# Refining a minibinder against an archaeal UPF0179 protein

The target was the archaeal UPF0179 protein D6733_04365, or possibly one domain of it.

Target sequence: MVFMIALVDSRCAKEGYEFIYLGVSEECGGCGLRLPCHHNLERGRKYAVTEVRDKSHPCPVFGEVTVCEVQEPSVDAAIEAKGAFPGSSVSFRPQSCGEVFCSHAGYCAPEGLREGDRCTVVELKREIECRDGRRLVIAALRRV

Starting 79-residue minibinder: NRLDEFKSFEDLREFFREQILYHMQRHEVERLLEESRGLMSEEDIQRMFRFLRDNPGDPSQLYAFMRRVHRKLLREAQQ

Computed backbone of the complex, before any changes:
Amino acid sequence: MVFMIALVDSRCAKEGYEFIYLGVSEECGGCGLRLPCHHNLERGRKYAVTEVRDKSHPCPVFGEVTVCEVQEPSVDAAIEAKGAFPGSSVSFRPQSCGEVFCSHAGYCAPEGLREGDRCTVVELKREIECRDGRRLVIAALRRV
Amino acid sequence: NRLDEFKSFEDLREFFREQILYHMQRHEVERLLEESRGLMSEEDIQRMFRFLRDNPGDPSQLYAFMRRVHRKLLREAQQ
Repeated sequence: MVFMIALVDSRCAKEGYEFIYLGVSEECGGCGLRLPCHHNLERGRKYAVTEVRDKSHPCPVFGEVTVCEVQEPSVDAAIEAKGAFPGSSVSFRPQSCGEVFCSHAGYCAPEGLREGDRCTVVELKREIECRDGRRLVIAALRRV
Repeated sequence: NRLDEFKSFEDLREFFREQILYHMQRHEVERLLEESRGLMSEEDIQRMFRFLRDNPGDPSQLYAFMRRVHRKLLREAQQ
């Protein structure tokens, strides 16, 4: 298993905290503290804290950051209900219809996934009522 | 702040600032809000207020929502 490392605002440095990685701030001094400050992370992907280490450092922006081990979690996403079952493989395709204020919109184009990502369906959660009549289900997707 | 108390753009901005604590996400949301300020009508602000009240979310979902709103506003402005 490959460890991924992030410097996380100490207020958020708790197991299960999720964030979208957007790169490093130069104000936090980069990784002069130790290699690597952010290891094996890809911009635009979602990560969840899996272990909080006993290392904290000053950060000019947040006051304090803590070294955390992170992993890419499952992402809840709307997929077509036809053919969806736990263990199946899907190529992620955003289901957006352009309606920003739909209560399901965050599942149709979730952060952390990109069109074409190969994913395994970890869990089917619930069907959603799409106003366009599409049969969609919210699934926990793990990127391969 | 309670979401049913939001009245203005500044109230909305303070809500996002309070809810998103990861440095880079907060910086990006503030940038998106500023780029959106001149593109939003009063009705747009109230729709966002109602949506956030009715659809509570974690910081990643709030970030995603702001990105969707910003993209929509930019598209409409380019008409």

The site included a strand region around target Phe19 and Ile20, the neighboring Leu22 and Glu111, and a loop bearing Val100 and Phe101. The binder met it with three helices and adjoining loops.

All structures were computed, and each binding change reflected a prediction model's assessment of the interface rather than a measurement. Each mutant was compared with its parent, the best design up to that point.

## 1. Leu3 to Phe

Binder Leu3, in a loop, had no steady target contact. Changing it to Phe was predicted to be neutral for binding. Phe3 also lacked steady contacts, which probably explained the indifference. The starting design remained the parent.

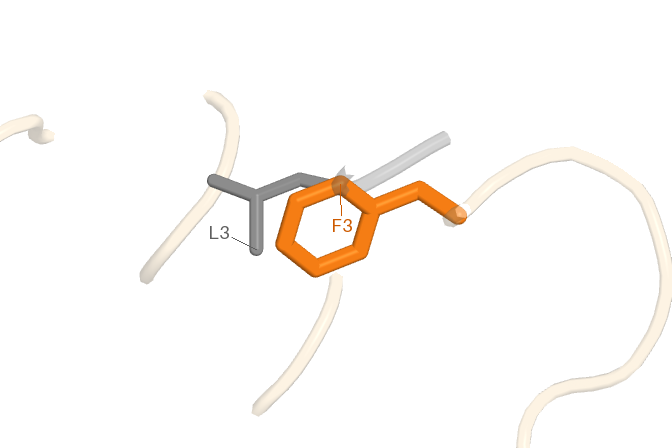
Leu3 to Phe, with the old side chain gray and the new one orange; target residues, blue in the close-ups, are too distant to appear here. These views use one predicted model apiece and draw its polar contacts as dashes; some don't hold up in repeat predictions, and the text doesn't count them.

## 2. Met24 to Val, Gln25 to Met, Arg47 to Trp

Binder Met24 touched target Leu22 and Ser25, and Gln25 hydrogen-bonded to the backbone of target Ile20. Arg47 lay against target Phe101 and formed a salt bridge with Glu99. Bearing these substitutions, the binder was predicted to bind less strongly. The new side chains made packing contacts, but the hydrogen bond and salt bridge disappeared, and either loss could have contributed.

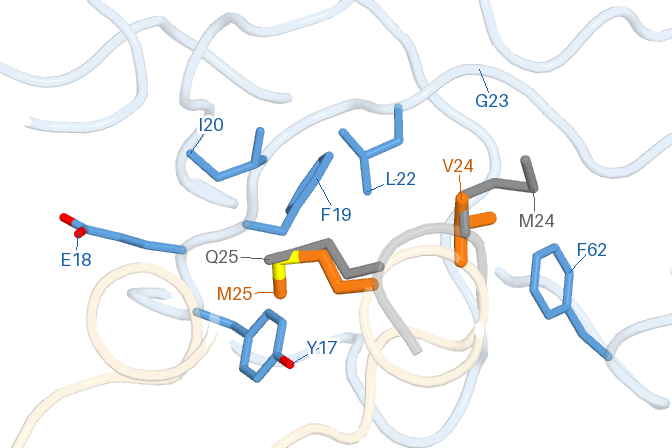
Gln25 to Met and Met24 to Val, near target Phe19, Ile20 and Leu22.

## 3. Gln25 to Ile, Glu28 to Tyr, Ala64 to Arg

In binder helix 2, Gln25 bonded to target Ile20 and Glu28 grazed target Leu22; in helix 4, Ala64 rested against target Glu111. The mutant's predicted engagement faded sharply. It could not be placed reliably on the target, so contacts offered no explanation and no single substitution could be blamed.

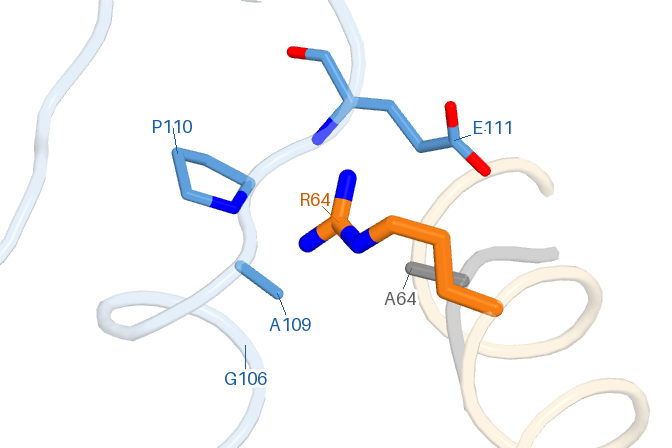
Ala64 to Arg, near target Ala109, Pro110 and Glu111.

## 4. Tyr22 to Glu, Arg26 to Ile, Ala64 to Asp

Binder Tyr22 packed against target Phe19, Arg26 sat near the similarly charged target Arg11, and Ala64 touched target Glu111. For this mutant, predicted binding was lower. Glu22 only brushed target Tyr17, Ile26 made no steady contact, and Gln25 lost hold of target Ile20. Asp64 also put negative charge beside Glu111, perhaps offsetting any relief from removing Arg26.

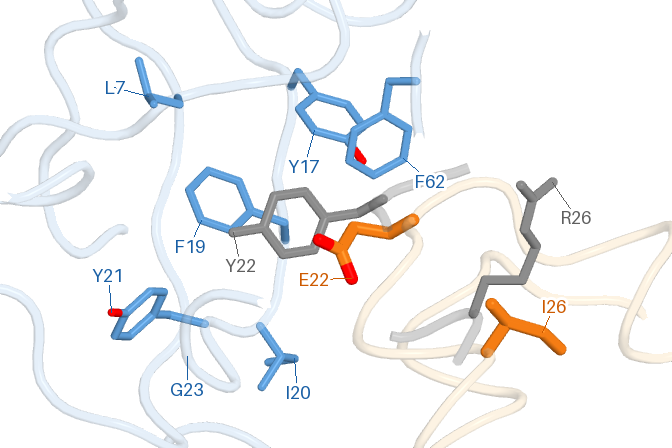
Tyr22 to Glu and Arg26 to Ile, near target Tyr17, Phe19 and Ile20.

## 5. Asp44 to Phe

Binder Asp44, in helix 3, had no consistent partner on the target. Replacing it with Phe left the design a stronger binder in the model. Phe44 joined binder Met48, Phe51 and Phe65 around target Phe101, whose nonpolar ring probably suited an aromatic neighbor better than a carboxylate. This mutant became the parent.

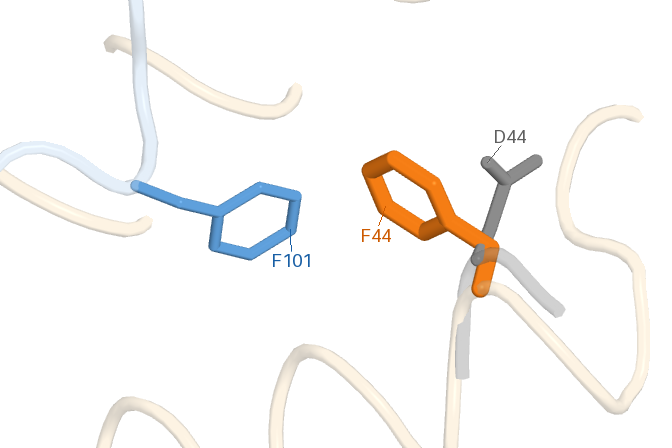
Asp44 to Phe, beside target Phe101.

## 6. Arg67 to Tyr

Binder Arg67, in helix 4, packed against target Glu111 and formed a salt bridge with it. Tyr here impaired predicted binding. The uncharged ring scarcely reached Glu111, suggesting that arginine's length and positive charge both helped.

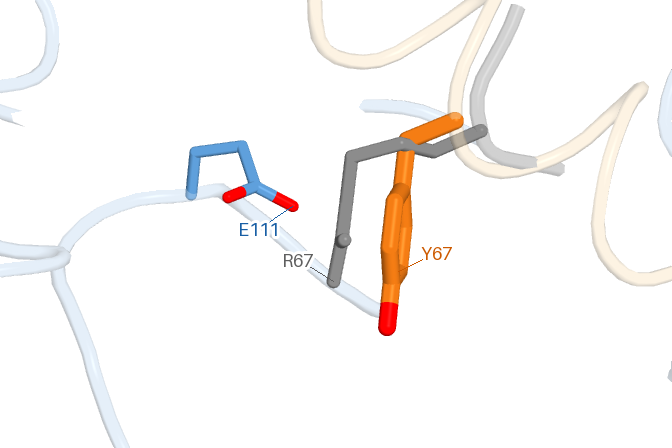
Arg67 to Tyr, beside target Glu111.

## 7. Ala64 to Gly

Binder Ala64 pressed its methyl group against target Glu111. Trimming it to Gly was computed to be favorable for binding. Gly64 made only glancing contact, while binder Tyr22 gained a hydrogen bond to target His38 and binder His23 reached target Ser25.

Glycine usually destabilizes helices, but here it may have eased a tight fit. That reading was consistent with the Arg64 and Asp64 mutants, although both carried other substitutions. The Gly64 mutant became the parent.

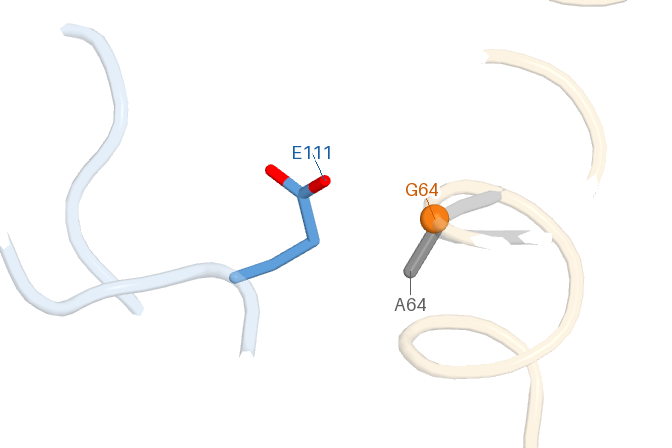
Ala64 to Gly, beside target Glu111.

## 8. Leu3 to Phe, Arg47 to Glu, Ser60 to Ile

Binder Leu3 still lacked a partner, Arg47 now touched only target Phe101, and Ser60 in helix 4 met target Ile20. With all three substitutions, the binder was predicted to bind more strongly.

Phe3 stayed uninvolved and Glu47 kept the Phe101 contact, while Ile60 spread across target Glu18, Phe19, Ile20, Lys46 and Glu111. The pose shifted, bringing binder Tyr22 to target Arg11 and binder Met24 to target Val8 and Asp9. Isoleucine's larger nonpolar surface was a plausible cause, but it was never tested alone. All three were carried into the new parent.

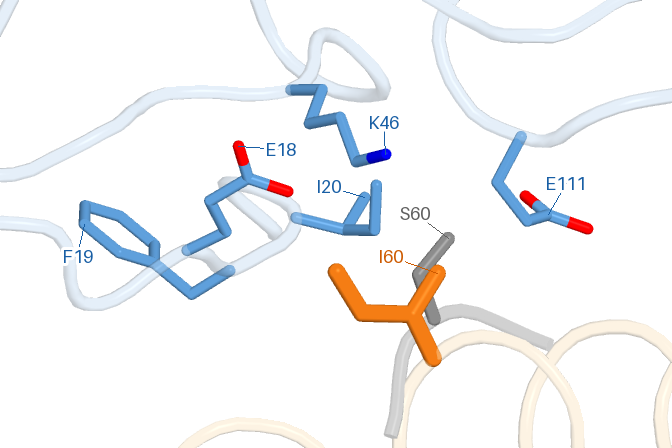
Ser60 to Ile, among target Glu18, Phe19, Ile20, Lys46 and Glu111.

## 9. Phe44 to Leu

Binder Phe44 lay against target Phe101. With Leu there, predicted engagement faded. Leu44 still touched Phe101, so a broad aromatic face may have mattered beyond hydrophobicity alone. The binder's distant loop at Tyr22 and Met24 also lost its new contacts.

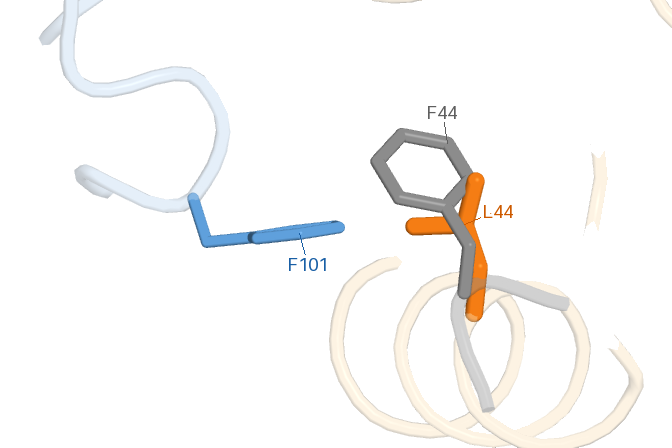
Phe44 to Leu, beside target Phe101.

## 10. Gln61 to Lys

Binder Gln61, in helix 4, skimmed target Tyr107. For the Lys mutant, modelled binding was lower. Lys61 was just as peripheral, so local contacts did not explain the result, although binder Met24 again left target Val8 and Asp9.

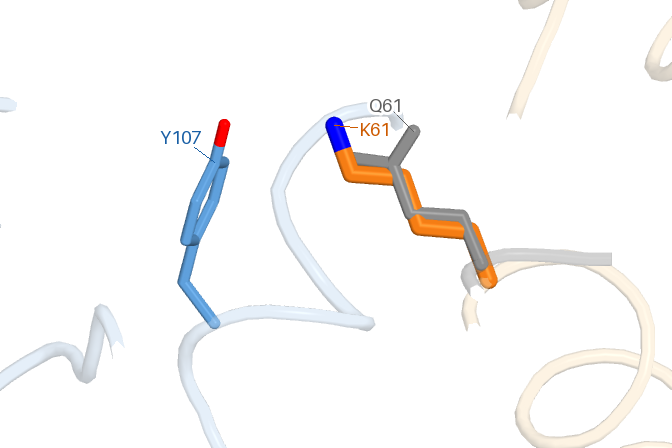
Gln61 to Lys, near target Tyr107.

## 11. Val69 to Phe

Binder Val69, in helix 4, nestled against target Val100. Enlarging it to Phe left the design a weaker predicted binder. Phe69 kept that contact and binder Phe65 also reached Val100, so no lost contact accounted for the decline. The ring may have been too bulky.

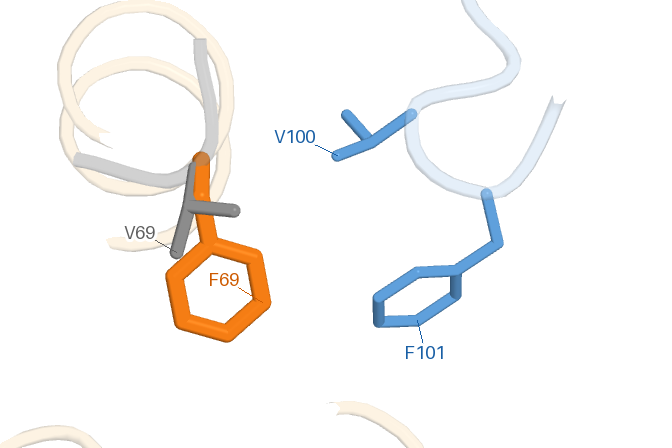
Val69 to Phe, near target Val100 and Phe101.

## 12. Glu28 to Arg

In this parent, binder Glu28 packed against target Leu22. Reversing its charge with Arg impaired computed binding. Arg28 hardly reached Leu22, and the loop at binder Tyr22 and Met24 rearranged. Poorer packing was a possible reason, as no charged partner was evident.

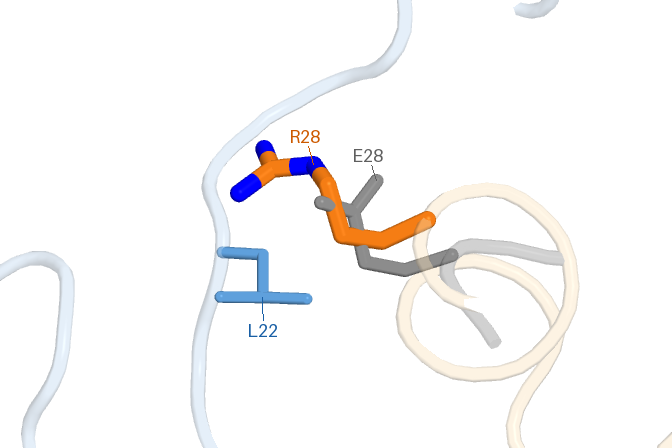
Glu28 to Arg, beside target Leu22.

## 13. His23 to Tyr, His27 to Ala, Gly57 to Met

Binder His23 hydrogen-bonded to target Tyr17. His27 bonded to the backbone of target Val61 and packed against Val61 and Phe62, while Gly57 had no steady contact. The combination was predicted to be unfavorable for binding. Tyr23 touched target Ser25 and Phe62, but neither Ala27 nor Met57 found a lasting partner. Losing the histidines' hydrogen bonds probably contributed, though the effects could not be separated.

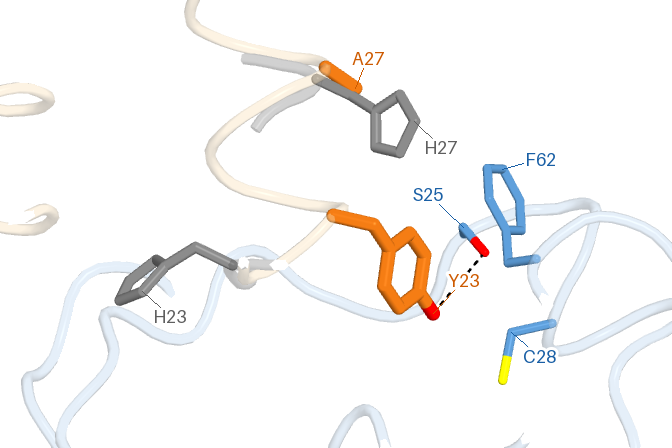
His23 to Tyr and His27 to Ala, near target Ser25, Cys28 and Phe62, with the old binder overlaid on the new pose.

## 14. Phe44 to Asn, Phe51 to Leu, Lys72 to Glu

Binder Phe44 touched target Phe101, Phe51 covered target Phe101, Cys102 and Ser103, and Lys72 met target Val100. Bearing these substitutions, the binder was expected to bind far less strongly. Each replacement kept the same neighbors, but binder Met24 lost its backbone hydrogen bond to target Tyr17. Stripping two aromatic rings from around Phe101 may have been costly, although Glu72 could also have played a part.

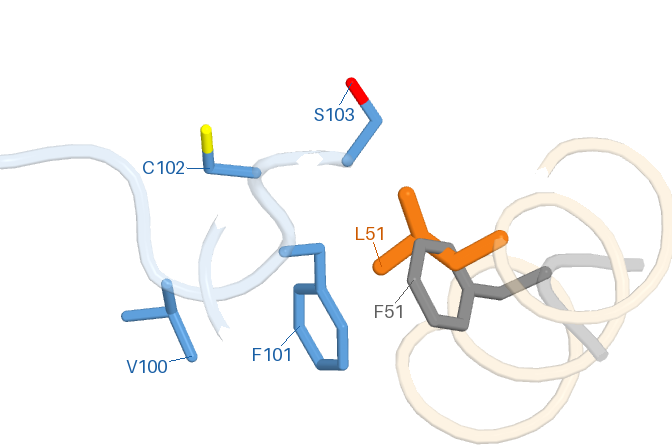
Phe51 to Leu, beside target Val100, Phe101, Cys102 and Ser103.

## 15. Gln25 to Tyr

Binder Gln25 packed against target Ile20 and hydrogen-bonded to its backbone. The Tyr mutant's engagement faded in the prediction. Tyr25 preserved the bond and added packing against target Phe19 and Leu22, but binder Tyr22 and Met24 lost contacts. The ring may have displaced that adjoining loop.

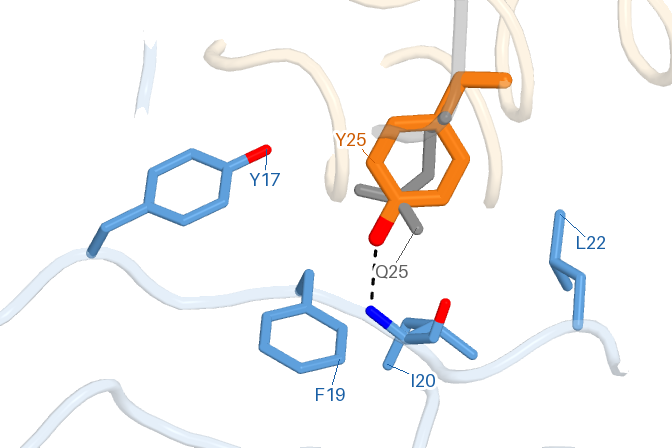
Gln25 to Tyr, near target Tyr17, Phe19, Ile20 and Leu22.

## 16. Tyr22 to Gln, Met24 to Val, Glu28 to Leu

Binder Tyr22 touched target Arg11, and Glu28 touched target Leu22. Met24 lay among target Val8, Asp9, Tyr17, Phe19 and Phe62. For this mutant, predicted binding was lower. Gln22 hydrogen-bonded to Tyr17, but Val24 and Leu28 reached only Leu22, and binder Gln25 and His27 lost their bonds to the target backbone. Short, branched valine perhaps could not fill methionine's place, though it was not tested alone.

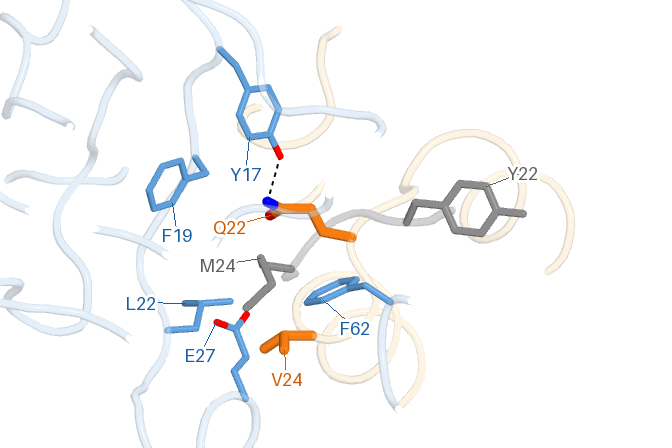
Met24 to Val and Tyr22 to Gln, near target Tyr17, Phe19, Leu22 and Phe62, with the old binder overlaid on the new pose.

## 17. Tyr63 to Lys

Binder Tyr63, in helix 4, packed against target Ile20, Leu22 and Glu111. Lys left the design a weaker binder in the model. It still touched Ile20 and Leu22 and formed a salt bridge with Glu111, while binder Arg67 lost its packing there. The new ion pair apparently could not make up for a ring covering nonpolar side chains.

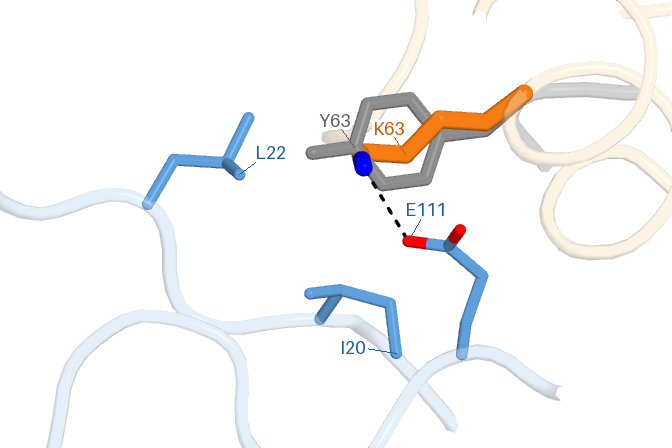
Tyr63 to Lys, near target Ile20, Leu22 and Glu111.

## 18. Gln25 to Lys

Binder Gln25 offered its amide to the backbone of target Ile20. Substituting Lys impaired predicted binding. Lys25 touched only target Leu22, and binder Met24 lost its bond to target Tyr17. Taken with the Tyr mutant, this suggested that the position needed both hydrogen bonding and a shape that left the loop undisturbed.

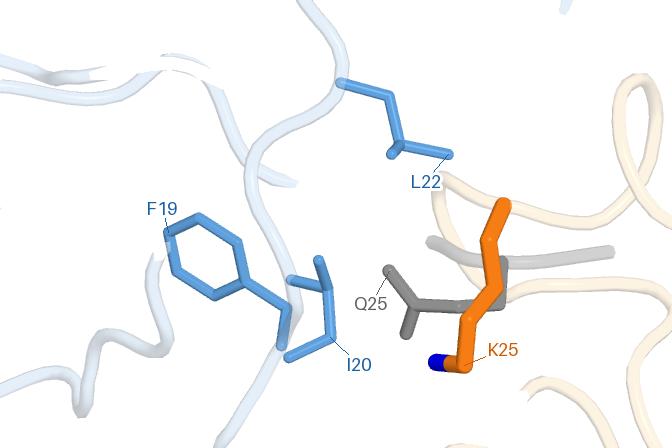
Gln25 to Lys, near target Phe19, Ile20 and Leu22.

## 19. Tyr22 to Phe

Binder Tyr22 rested against target Arg11. Removing its hydroxyl by changing it to Phe was predicted to be neutral for binding. Phe22 kept the contact, suggesting that the ring was sufficient. The parent was retained.

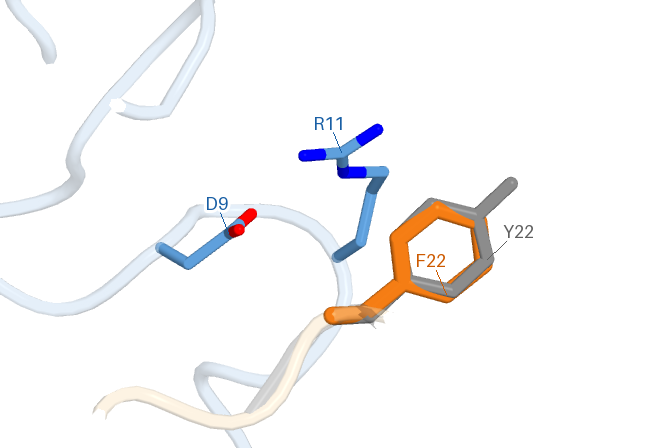
Tyr22 to Phe, near target Asp9 and Arg11.

## The final design and what the target wanted

The best design was mutant 8, which carried Leu3 to Phe, Asp44 to Phe, Arg47 to Glu, Ser60 to Ile and Ala64 to Gly. It was predicted to bind far better than the starting design, with a confidently modelled interface.

Final sequence: NRFDEFKSFEDLREFFREQILYHMQRHEVERLLEESRGLMSEEFIQEMFRFLRDNPGDPIQLYGFMRRVHRKLLREAQQ

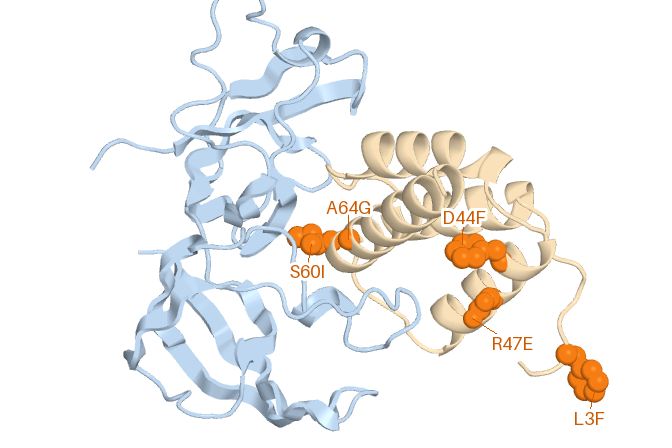
The final complex, with the target pale blue, the binder pale orange and side chains differing from the start as orange spheres.

Around target Phe101, the predictions favored an aromatic ring at binder position 44, in a nonpolar cluster with Met48, Phe51 and Phe65. Beside target Val100, they preferred compact Val69 to Phe. Across target Ile20 and Glu111, they favored aromatic Tyr63, minimal Gly64 and positively charged Arg67, with nonpolar Ile60 supported only as part of a combination.

On the other side of the interface, the favored design kept Met24's long, flexible side chain against the target's strands, Glu28 against target Leu22, and hydrogen bonds from His23, Gln25 and His27. Either Tyr or Phe served at binder position 22, and position 3 appeared to matter little.

The predictions argued against shrinking the rings around target Phe101, crowding binder positions 64 and 69, placing lysine at 25, 61 or 63, and disturbing the Met24 loop. An extra contact or salt bridge often failed to improve predicted binding when existing packing was lost.